# Designing an antibody Fv against a 4-fold beta flower domain-containing protein

The target is a 4-fold beta flower domain-containing protein from Sphingomonadales.

Target sequence: MYVYSTGGEPVGYVFETTIYDLDGTPLGRIVGCRVHRFDGTYVGEWFRDMVVRRPQARPRLIPAAEPPPPRPPVSASYNLRAVVDYGYPDCFGLLREGAYGQAAE

Starting Fv, with VH and VL each numbered sequentially: VH: QVQLQQSGAELVRPGTSVKMSCKAAGYTFKVILFGWIKQRPGHGLEWIGDILLPIGLINYNEKFKVKATLTADTSSVTAYMQLSSLTSEDSAIYYCTRESGFSDKYWGQGTLVTVSA VL: DIVMTQSPSSLAMSVGQKVTLSCKSSQSLYDDTYNDNALAWYQQKPGQSPKMLVYFVSNRHSGVPDRFIGSGSGTDFTLTISSVQAEDLADYFCQQGAGDVVTFGAGTKLELK

Modelled complex:
């Protein structure tokens, strides 16, 4: 099952509740309606196969978990979907490294 | 360990506004949740709300939704809270907290706000 | 909002005695999705910020002595201090994080006799 950007493009996929980058790198996991990194940090909501910020969403802290092994890369070339603008910012990028706190000295 | 540095005490008049800050220094964060808590003698601890960086998700306790405005500056890792239309009921110590992982919760030193006619 | 009720409101004890503090929630704090209860205990000494003692019912925060023991589930939670020390003079608060609004108990004041 693909993970889509809010722009309708596939950006990752889900296998057994784990979110992977298209290159097969494990990025995080879905727990209920929340999306977490493997260190347990909350990054957003799982909504209509997207990772988004939703109003009134409640962040939650959870224990760290061991990431699963990498998987083979997947192609995204024929899996676009229709875009519906819910007004929810895209948070998928927060599953990748390079967080905003890197500006703190 | 990350230190939370809150802005200094405020002596203000009724009907005015005050804005306080809380800076998380000395650490690189991927995601951080800043919380705000009010403490008055006889009223215990009251959660005002929180703001999640970098996405900017804000949650308010309904009691404080008109009173408090939460903002943040992601680049300086600083959270702000503005209290408006101050009354004597707003005289309190205001703590910020931060959480960035499991069991990783810390409190600032508090900002004393005194509203005096 | 989830109401957190602490008892007793105050307690006077001698050094070395066992203390049990109660915290009850107006609804269950158990979350089936995460299989946990979002209940924490804090200590606040006079003139200081609160300090986390216990998170998720029974996990001691870093540097917290073994004499602090959290337990319970659902709606009923306790913090036990197995052998009270002089430095344990403080206010103790429980906090829930299960509901949409974070709430605290009114606290228990621990005093020395």
């Amino acid at each position: 099952m693909y993970v889509y950007s809010t722009g309708g493009e596939p950006v990752g996929y889900v296998f057994e509740t784990t979110i992977y980058d298209l290159d097969g790198t494990p990025l995080g996991r879905i727990v209920g309606c929340r999306v977490h990194r493997f260190d347990g940090t909350y990054v957003g909501e799982w909504f209509r196969d997207m990772v988004v910020r939703r109003p009134q969403a409640r962040p939650r802290l959870i224990p760290a978990a061991e990431p699963p092994p990498p998987r083979p890369p997947v192609s995204a070339s024929y899996n676009l979907r229709a875009v519906v603008d819910y007004g929810y910012p895209d948070c998928f990028g927060l599953l990748r490294e390079g967080a905003y706190g890197q500006a703190a000295e | 360990q990350v230190q939370l540095q809150q802005s200094g005490a405020e002596l203000v008049r009724p009907g005015t506004s005050v804005k306080m800050s809380c800076k998380a220094a000395g650490y690189t964060f991927k995601v951080i949740l800043f919380g705000w808590i009010k403490q008055r003698p006889g009223h215990g601890l009251e959660w005002i709300g929180d703001i999640l960086l970098p996405i900017g998700l804000i949650n308010y306790n309904e009691k404080f939704k008109v009173k408090a405005t939460l903002t943040a500056d992601t680049s300086s890792v600083t959270a702000y809270m503005q209290l408006s239309s101050l009354t004597s009921e707003d005289s309190a110590i205001y703590y910020c907290t931060r959480e960035s992982g499991f069991s990783d919760k810390y409190w600032g030193q508090g900002t004393l706000v005194t509203v005096s006619a | 909002d989830i109401v957190m009720t602490q008892s007793p409101s105050s307690l006077a004890m001698s050094v070395g005695q066992k203390v049990t503090l109660s915290c009850k929630s107006s609804q269950s704090l158990y979350d089936d999705t995460y299989n946990d209860n979002a209940l924490a205990w804090y200590q606040q000494k006079p003139g200081q910020s609160p300090k986390m003692l216990v998170y998720f019912v029974s996990n001691r925060h870093s540097g917290v002595p073994d004499r602090f023991i959290g337990s319970g589930s659902g709606t009923d939670f306790t913090l036990t201090i197995s052998s009270v020390q002089a430095e344990d003079l403080a206010d103790y608060f429980c906090q829930q994080g299960a509901g949409d609004v974070v709430t605290f108990g009114a606290g228990t004041k621990l005093e020395l006799k």

All structures and binding effects here are computed rather than measured, and may be mistaken.

## Mutant 1

The mutations are VH Pro54 to Ala, VH Gly101 to Glu and VL His61 to Phe. Pro54 rests against target Leu94 and Tyr100, Gly101 grazes target Thr41 and Leu61, and His61 makes no lasting contact.

This mutant is predicted to bind more strongly than the starting sequence and becomes the parent. The Fv shifts, leaving Ala54 lightly engaged and Phe61 unengaged, while Glu101 lies against target Leu61, Ile62 and Pro63. That added packing may help, though no mutation is tested alone.

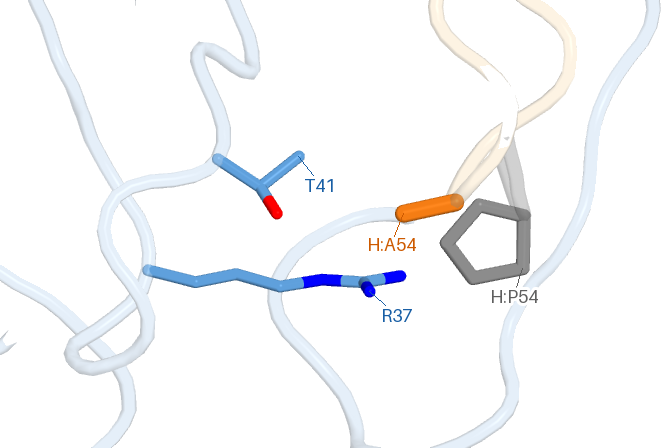
VH Pro54 to Ala near target Arg37 and Thr41, with the old binder overlaid on the new pose (old side chain gray, new orange, target residues blue). Here and below, any dashes link polar atoms that lie close in one sampled model; a bond that most other predictions lack is treated as absent in the text.

## Mutant 2

VH Ala54 changes to Val and VH Gly56 to Arg. Both original residues skim the target around Tyr100.

The predicted effect on binding, judged against the parent sequence, is a reduction. No reliable pose emerges, so crowding by the larger side chains is only a guess.

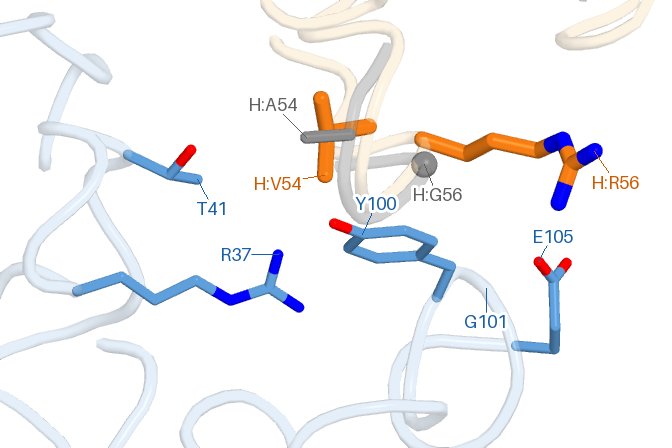
VH Ala54 to Val and Gly56 to Arg, with target Arg37, Thr41 and Tyr100.

## Mutant 3

Three VH residues change: Leu33 to Ile, Leu52 to Pro and Ala54 to Ile. Leu33 contacts target Pro59 and Leu61, Leu52 covers target Thr41, Tyr42 and Leu61, and Ala54 touches only lightly.

Modelled engagement of the target wanes. In a shifted pose, Ile54 gains target Ala99, but Ile33 only brushes Leu61 and Pro52 loses contact. The leucines' lost hydrophobic packing probably outweighs the gain.

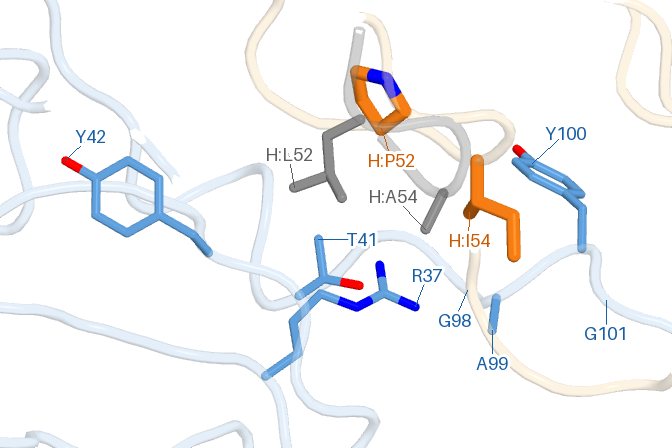
VH Leu52 to Pro and Ala54 to Ile, with target Thr41, Tyr42 and Ala99.

## Mutant 4

VL Asp100, which lies against target Gln56, changes to Glu.

Predicted binding is about as strong as in the parent sequence, which is retained. Glu100 keeps both the charge and the contact, suggesting that either acid fits.

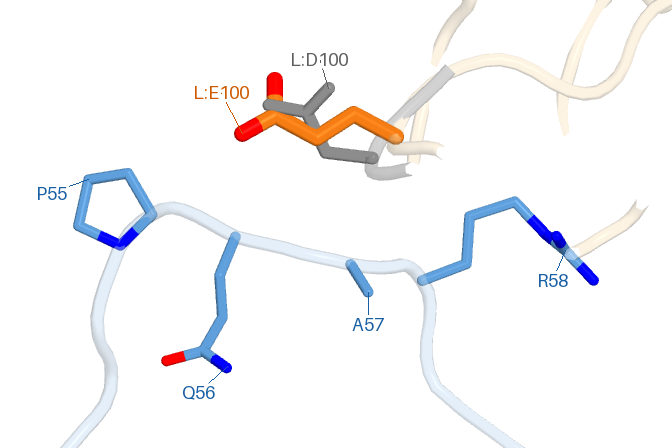
VL Asp100 to Glu beside target Gln56 and Arg58.

## Mutant 5

The VH mutations are Leu52 to Tyr, Gly56 to Ser and Phe102 to Met. Leu52 sits on target Thr41, Tyr42 and Leu61, Gly56 skims the target's Tyr100 region, and Phe102 meets target Pro63.

The computed effect on binding is a reduction. The pose moves, and Tyr52 contacts target Pro59 and Tyr42, hydrogen bonding to the latter's backbone. Ser56 and Met102 make no stable contact, so the new bond apparently fails to repay the lost packing.

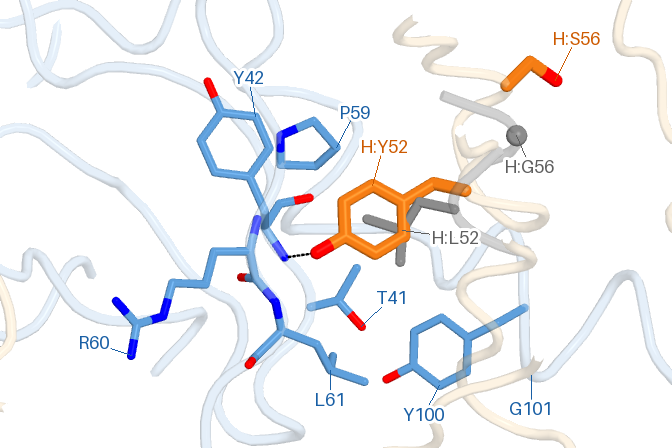
VH Leu52 to Tyr and Gly56 to Ser, with target Tyr42, Pro59 and Tyr100.

## Mutant 6

VH Ala54 returns to Pro, and VH Ile55 changes to Val. Ala54 makes glancing contacts, while Ile55 packs against target Thr41 and shares a backbone hydrogen bond with target Gly101.

Predicted engagement weakens, and the model cannot place the Fv with confidence. Proline might restrict the loop, or the shorter valine might pack less well.

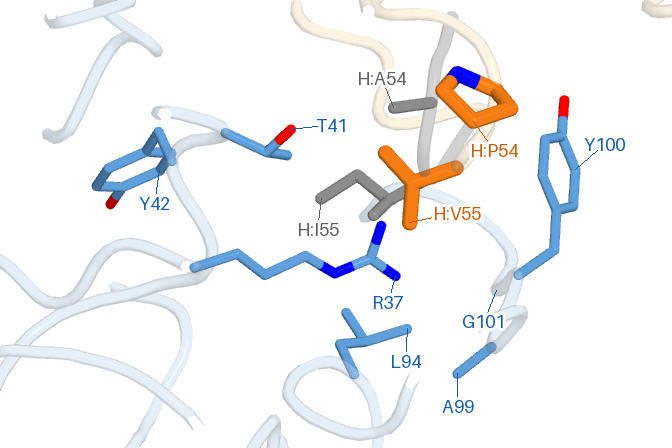
VH Ala54 to Pro and Ile55 to Val, overlaid on the earlier pose near target Thr41 and Gly101.

## Mutant 7

VH Asp50, which forms a salt bridge with target Arg58, changes to Arg.

Binding is predicted to be far weaker than in the parent sequence. No dependable pose is found, but the likely cause is that an attractive ion pair gives way to two repelling positive charges.

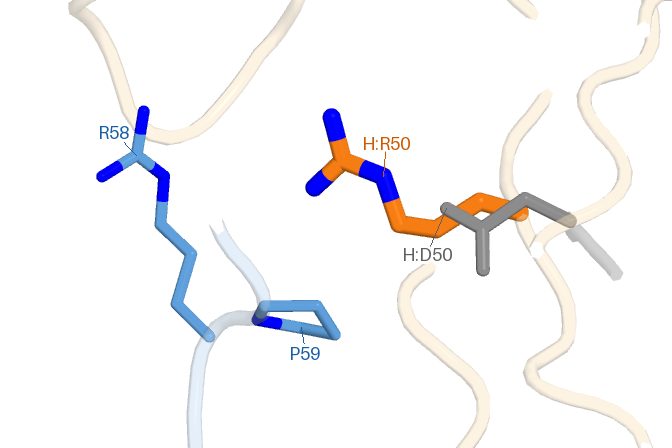
VH Asp50 to Arg near target Arg58 and Pro59.

## Mutant 8

VH Val31, in contact with target Asp39 and Leu61, changes to Pro.

The predicted effect is an improvement, and this mutant becomes the parent sequence. Pro31 keeps both contacts, while VH Asp50 gains target Pro59 and VH Ile55 gains target Leu94. Proline's ring restricts the backbone and may hold CDR-H1 in a suitable shape.

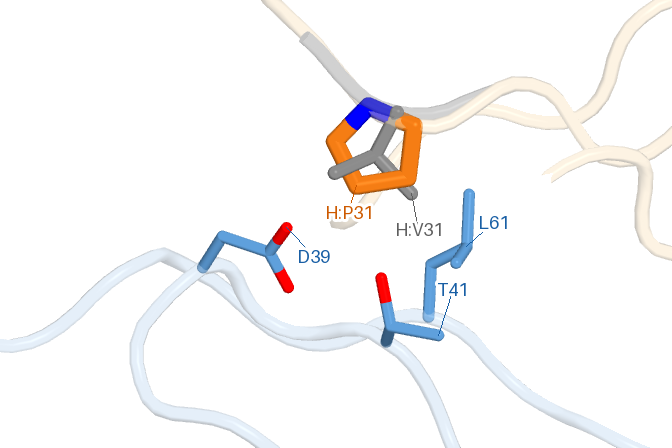
VH Val31 to Pro beside target Asp39, Thr41 and Leu61.

## Mutant 9

The mutations are VH Leu52 to Gly, VH Ser100 to Lys and VL Gly99 to Arg. Leu52 covers target Thr41, Tyr42 and Pro59, Ser100 grazes target Leu61, and the Gly99 backbone hydrogen bonds to target Arg58.

Modelled engagement falls sharply, leaving no trustworthy pose. Removing the leucine side chain and placing a positive charge beside target Arg58 are both plausible causes.

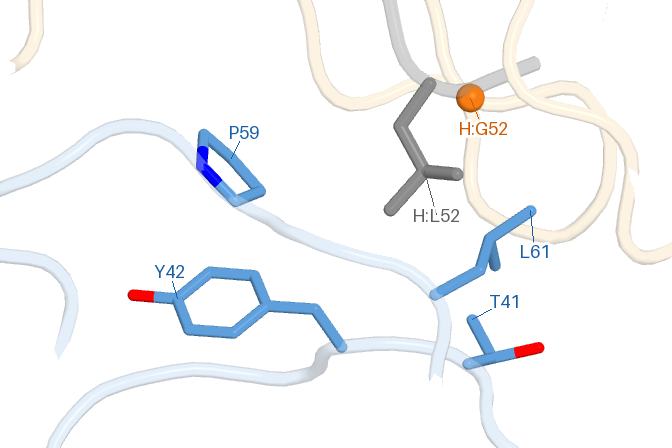
VH Leu52 to Gly, with target Thr41, Tyr42 and Pro59.

## Mutant 10

VL Thr33 changes to Asp and VL Tyr34 to Phe. Both touch target Val31 and Arg34. Tyr34 also reaches target Arg60 and Ile62 and hydrogen bonds to His36.

Predicted binding roughly matches that of the parent sequence, which stays in place. Asp33 forms a salt bridge with target Arg34, while Phe34 keeps only Ile62. VL Asp36 loses its bridge to target Arg60, which gains a hydrogen bond from the VL Gly97 backbone. Gains and losses seem to cancel.

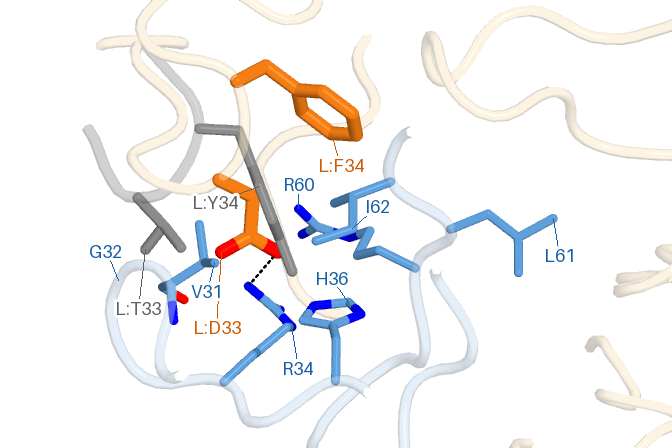
VL Thr33 to Asp and Tyr34 to Phe, with target Arg34, His36 and Ile62.

## Mutant 11

VH Ala54 changes to Glu and VH Leu57 to Asp. Ala54 brushes target Arg37 and Thr41, and Leu57 lies against target Tyr42, Arg53 and Pro59.

The computed effect is a large reduction in binding, with no credible pose. Despite the nearby arginines, this patch may need nonpolar packing, since burying a carboxylate costs it its bonds to water.

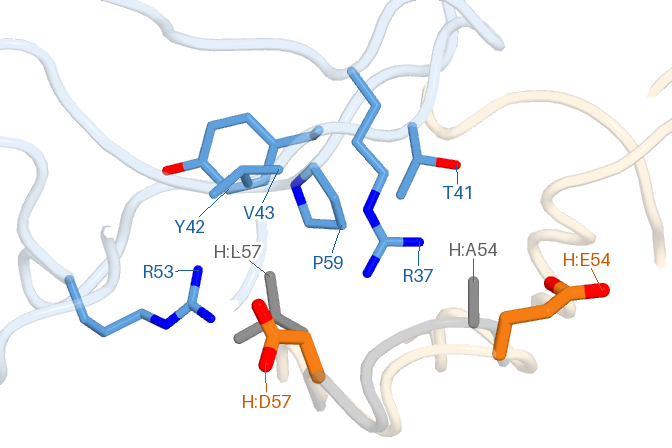
VH Ala54 to Glu and Leu57 to Asp, overlaid on the earlier pose near target Arg37, Tyr42 and Arg53.

## Mutant 12

The mutations are VH Pro31 to Tyr, VH Ser100 to Val and VL Asp36 to Tyr. Pro31 contacts target Asp39 and Leu61, Ser100 skims that leucine, and Asp36 pairs with target Arg60.

Predicted engagement drops steeply, and the pose is uncertain. Losing the favorable proline and a salt bridge could each contribute.

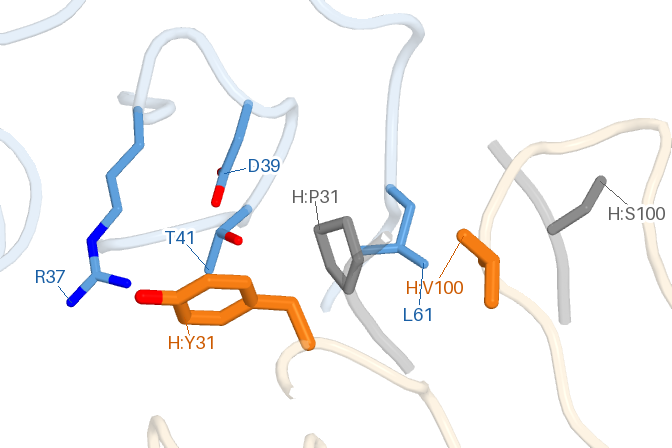
VH Pro31 to Tyr and Ser100 to Val, overlaid on the earlier pose near target Asp39 and Leu61.

## Mutant 13

VH Ser103 changes to Ile, VL Tyr34 to Asp and VL Ala98 to Asp. Ser103 and Ala98 graze target Arg60 and Arg58, respectively, while Tyr34 spans target Val31, Arg34, His36, Arg60 and Ile62.

Binding is predicted to be much weaker than in the parent sequence. Ile103 remains marginal, both new aspartates form salt bridges with target Arg60, and Asp34 also pairs with Arg34. However, the tyrosine's packing disappears, as do several VH contacts with target Pro59 and Leu61. Extra ion pairs apparently cannot replace that fit.

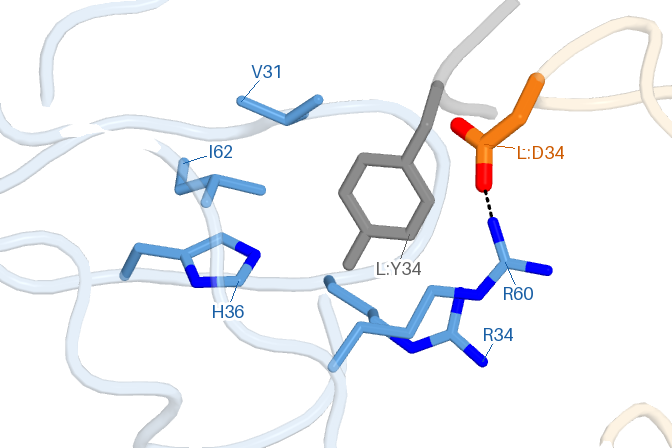
VL Tyr34 to Asp among target Arg34, His36, Arg60 and Ile62.

## Mutant 14

VH Phe29, which has no persistent target contact, changes to Ser. VL Asp31, paired with target Arg60, changes to Glu.

The predicted effect is an improvement, giving a new parent sequence. Ser29 stays unengaged, but the Fv shifts and Glu31 bridges both target Arg34 and Arg60. VL Asp32 adds a salt bridge and VL Thr33 a hydrogen bond to that same Arg34. This network may outweigh a few lost VH contacts, though either mutation could drive the shift.

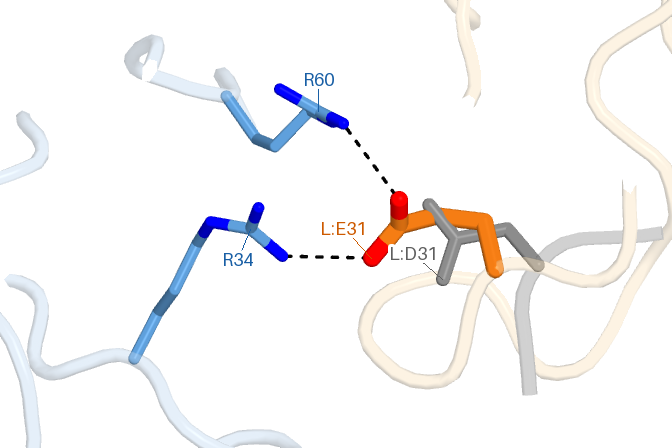
VL Asp31 to Glu with target Arg34 and Arg60.

## Mutant 15

The mutations are VH Ser100 to Arg, VL Glu31 back to Asp and VL Ala38 to Val. Ser100 grazes target Leu61, Glu31 bridges target Arg34 and Arg60, and Ala38 makes no regular contact.

Modelled engagement intensifies, and this mutant becomes the parent sequence. Asp31 keeps both bridges, so glutamate's length appears unnecessary. Arg100 touches only lightly and Val38 stays unengaged, leaving the gain unexplained by direct contacts. Elsewhere, some contacts lapse and others form, including a hydrogen bond from VL Asp32 to the target Cys33 backbone.

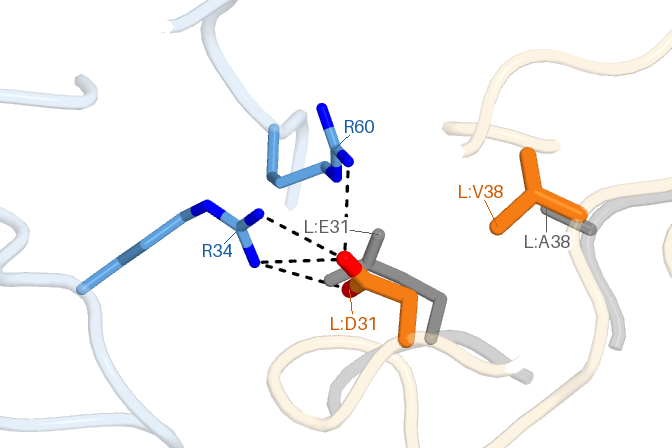
VL Glu31 to Asp and Ala38 to Val, with target Arg34 and Arg60.

## Mutant 16

VL Tyr34 and VL Val102 both change to Leu. Tyr34 rests on target Arg60 and hydrogen bonds to the target Leu61 backbone, while Val102 contacts target Arg58.

Predicted binding is weaker than in the parent sequence. Both leucines keep the arginine contacts, but the hydrogen bond is lost. That may matter in this pose, although mutant 10 tolerates losing the tyrosine hydroxyl alongside a new salt bridge.

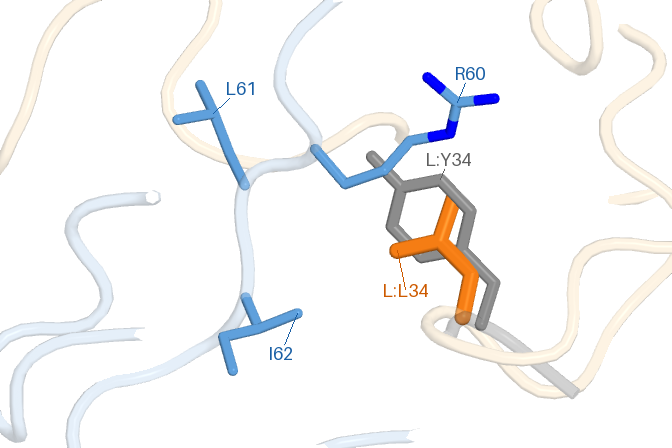
VL Tyr34 to Leu beside target Arg60, Leu61 and Ile62.

## What the predictions favor

Mutant 15 is the best design, with a confidently modelled interface and far stronger predicted binding than the starting Fv. It carries Ser29, Pro31, Ala54, Arg100 and Glu101 in VH, and Val38 and Phe61 in VL.

Final sequence: VH: QVQLQQSGAELVRPGTSVKMSCKAAGYTSKPILFGWIKQRPGHGLEWIGDILLAIGLINYNEKFKVKATLTADTSSVTAYMQLSSLTSEDSAIYYCTREREFSDKYWGQGTLVTVSA VL: DIVMTQSPSSLAMSVGQKVTLSCKSSQSLYDDTYNDNVLAWYQQKPGQSPKMLVYFVSNRFSGVPDRFIGSGSGTDFTLTISSVQAEDLADYFCQQGAGDVVTFGAGTKLELK

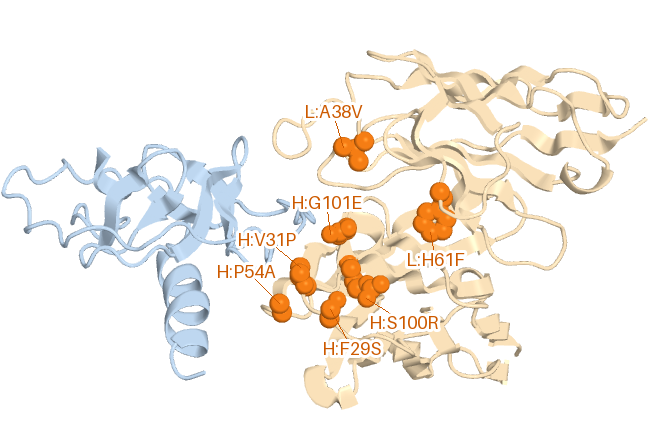
The final complex, with the target pale blue, the binder pale orange and side chains that differ from the start as orange spheres.

The predictions favor acids facing the target's arginines: VH Asp50 at Arg58, VL Asp31 at Arg34 and Arg60, VL Asp32 at Arg34, and VL Asp100 at Arg54. The backbone of VL residues 97 to 99 adds hydrogen bonds to target Arg58 and Arg60.

Target Tyr42, Pro59 and Leu61 appear to need nonpolar partners, supplied by VH Leu33, Leu52 and Leu57. Proline is favored at VH 31, and an aromatic ring seems best at VL 34. Alanine appears preferable at VH 54, although it is never changed alone.

The clearest thing to avoid is a positive charge at VH 50, opposite target Arg58. The combined mutants also argue against replacing the VH leucines or trading broad packing for additional acids, even when those acids form salt bridges.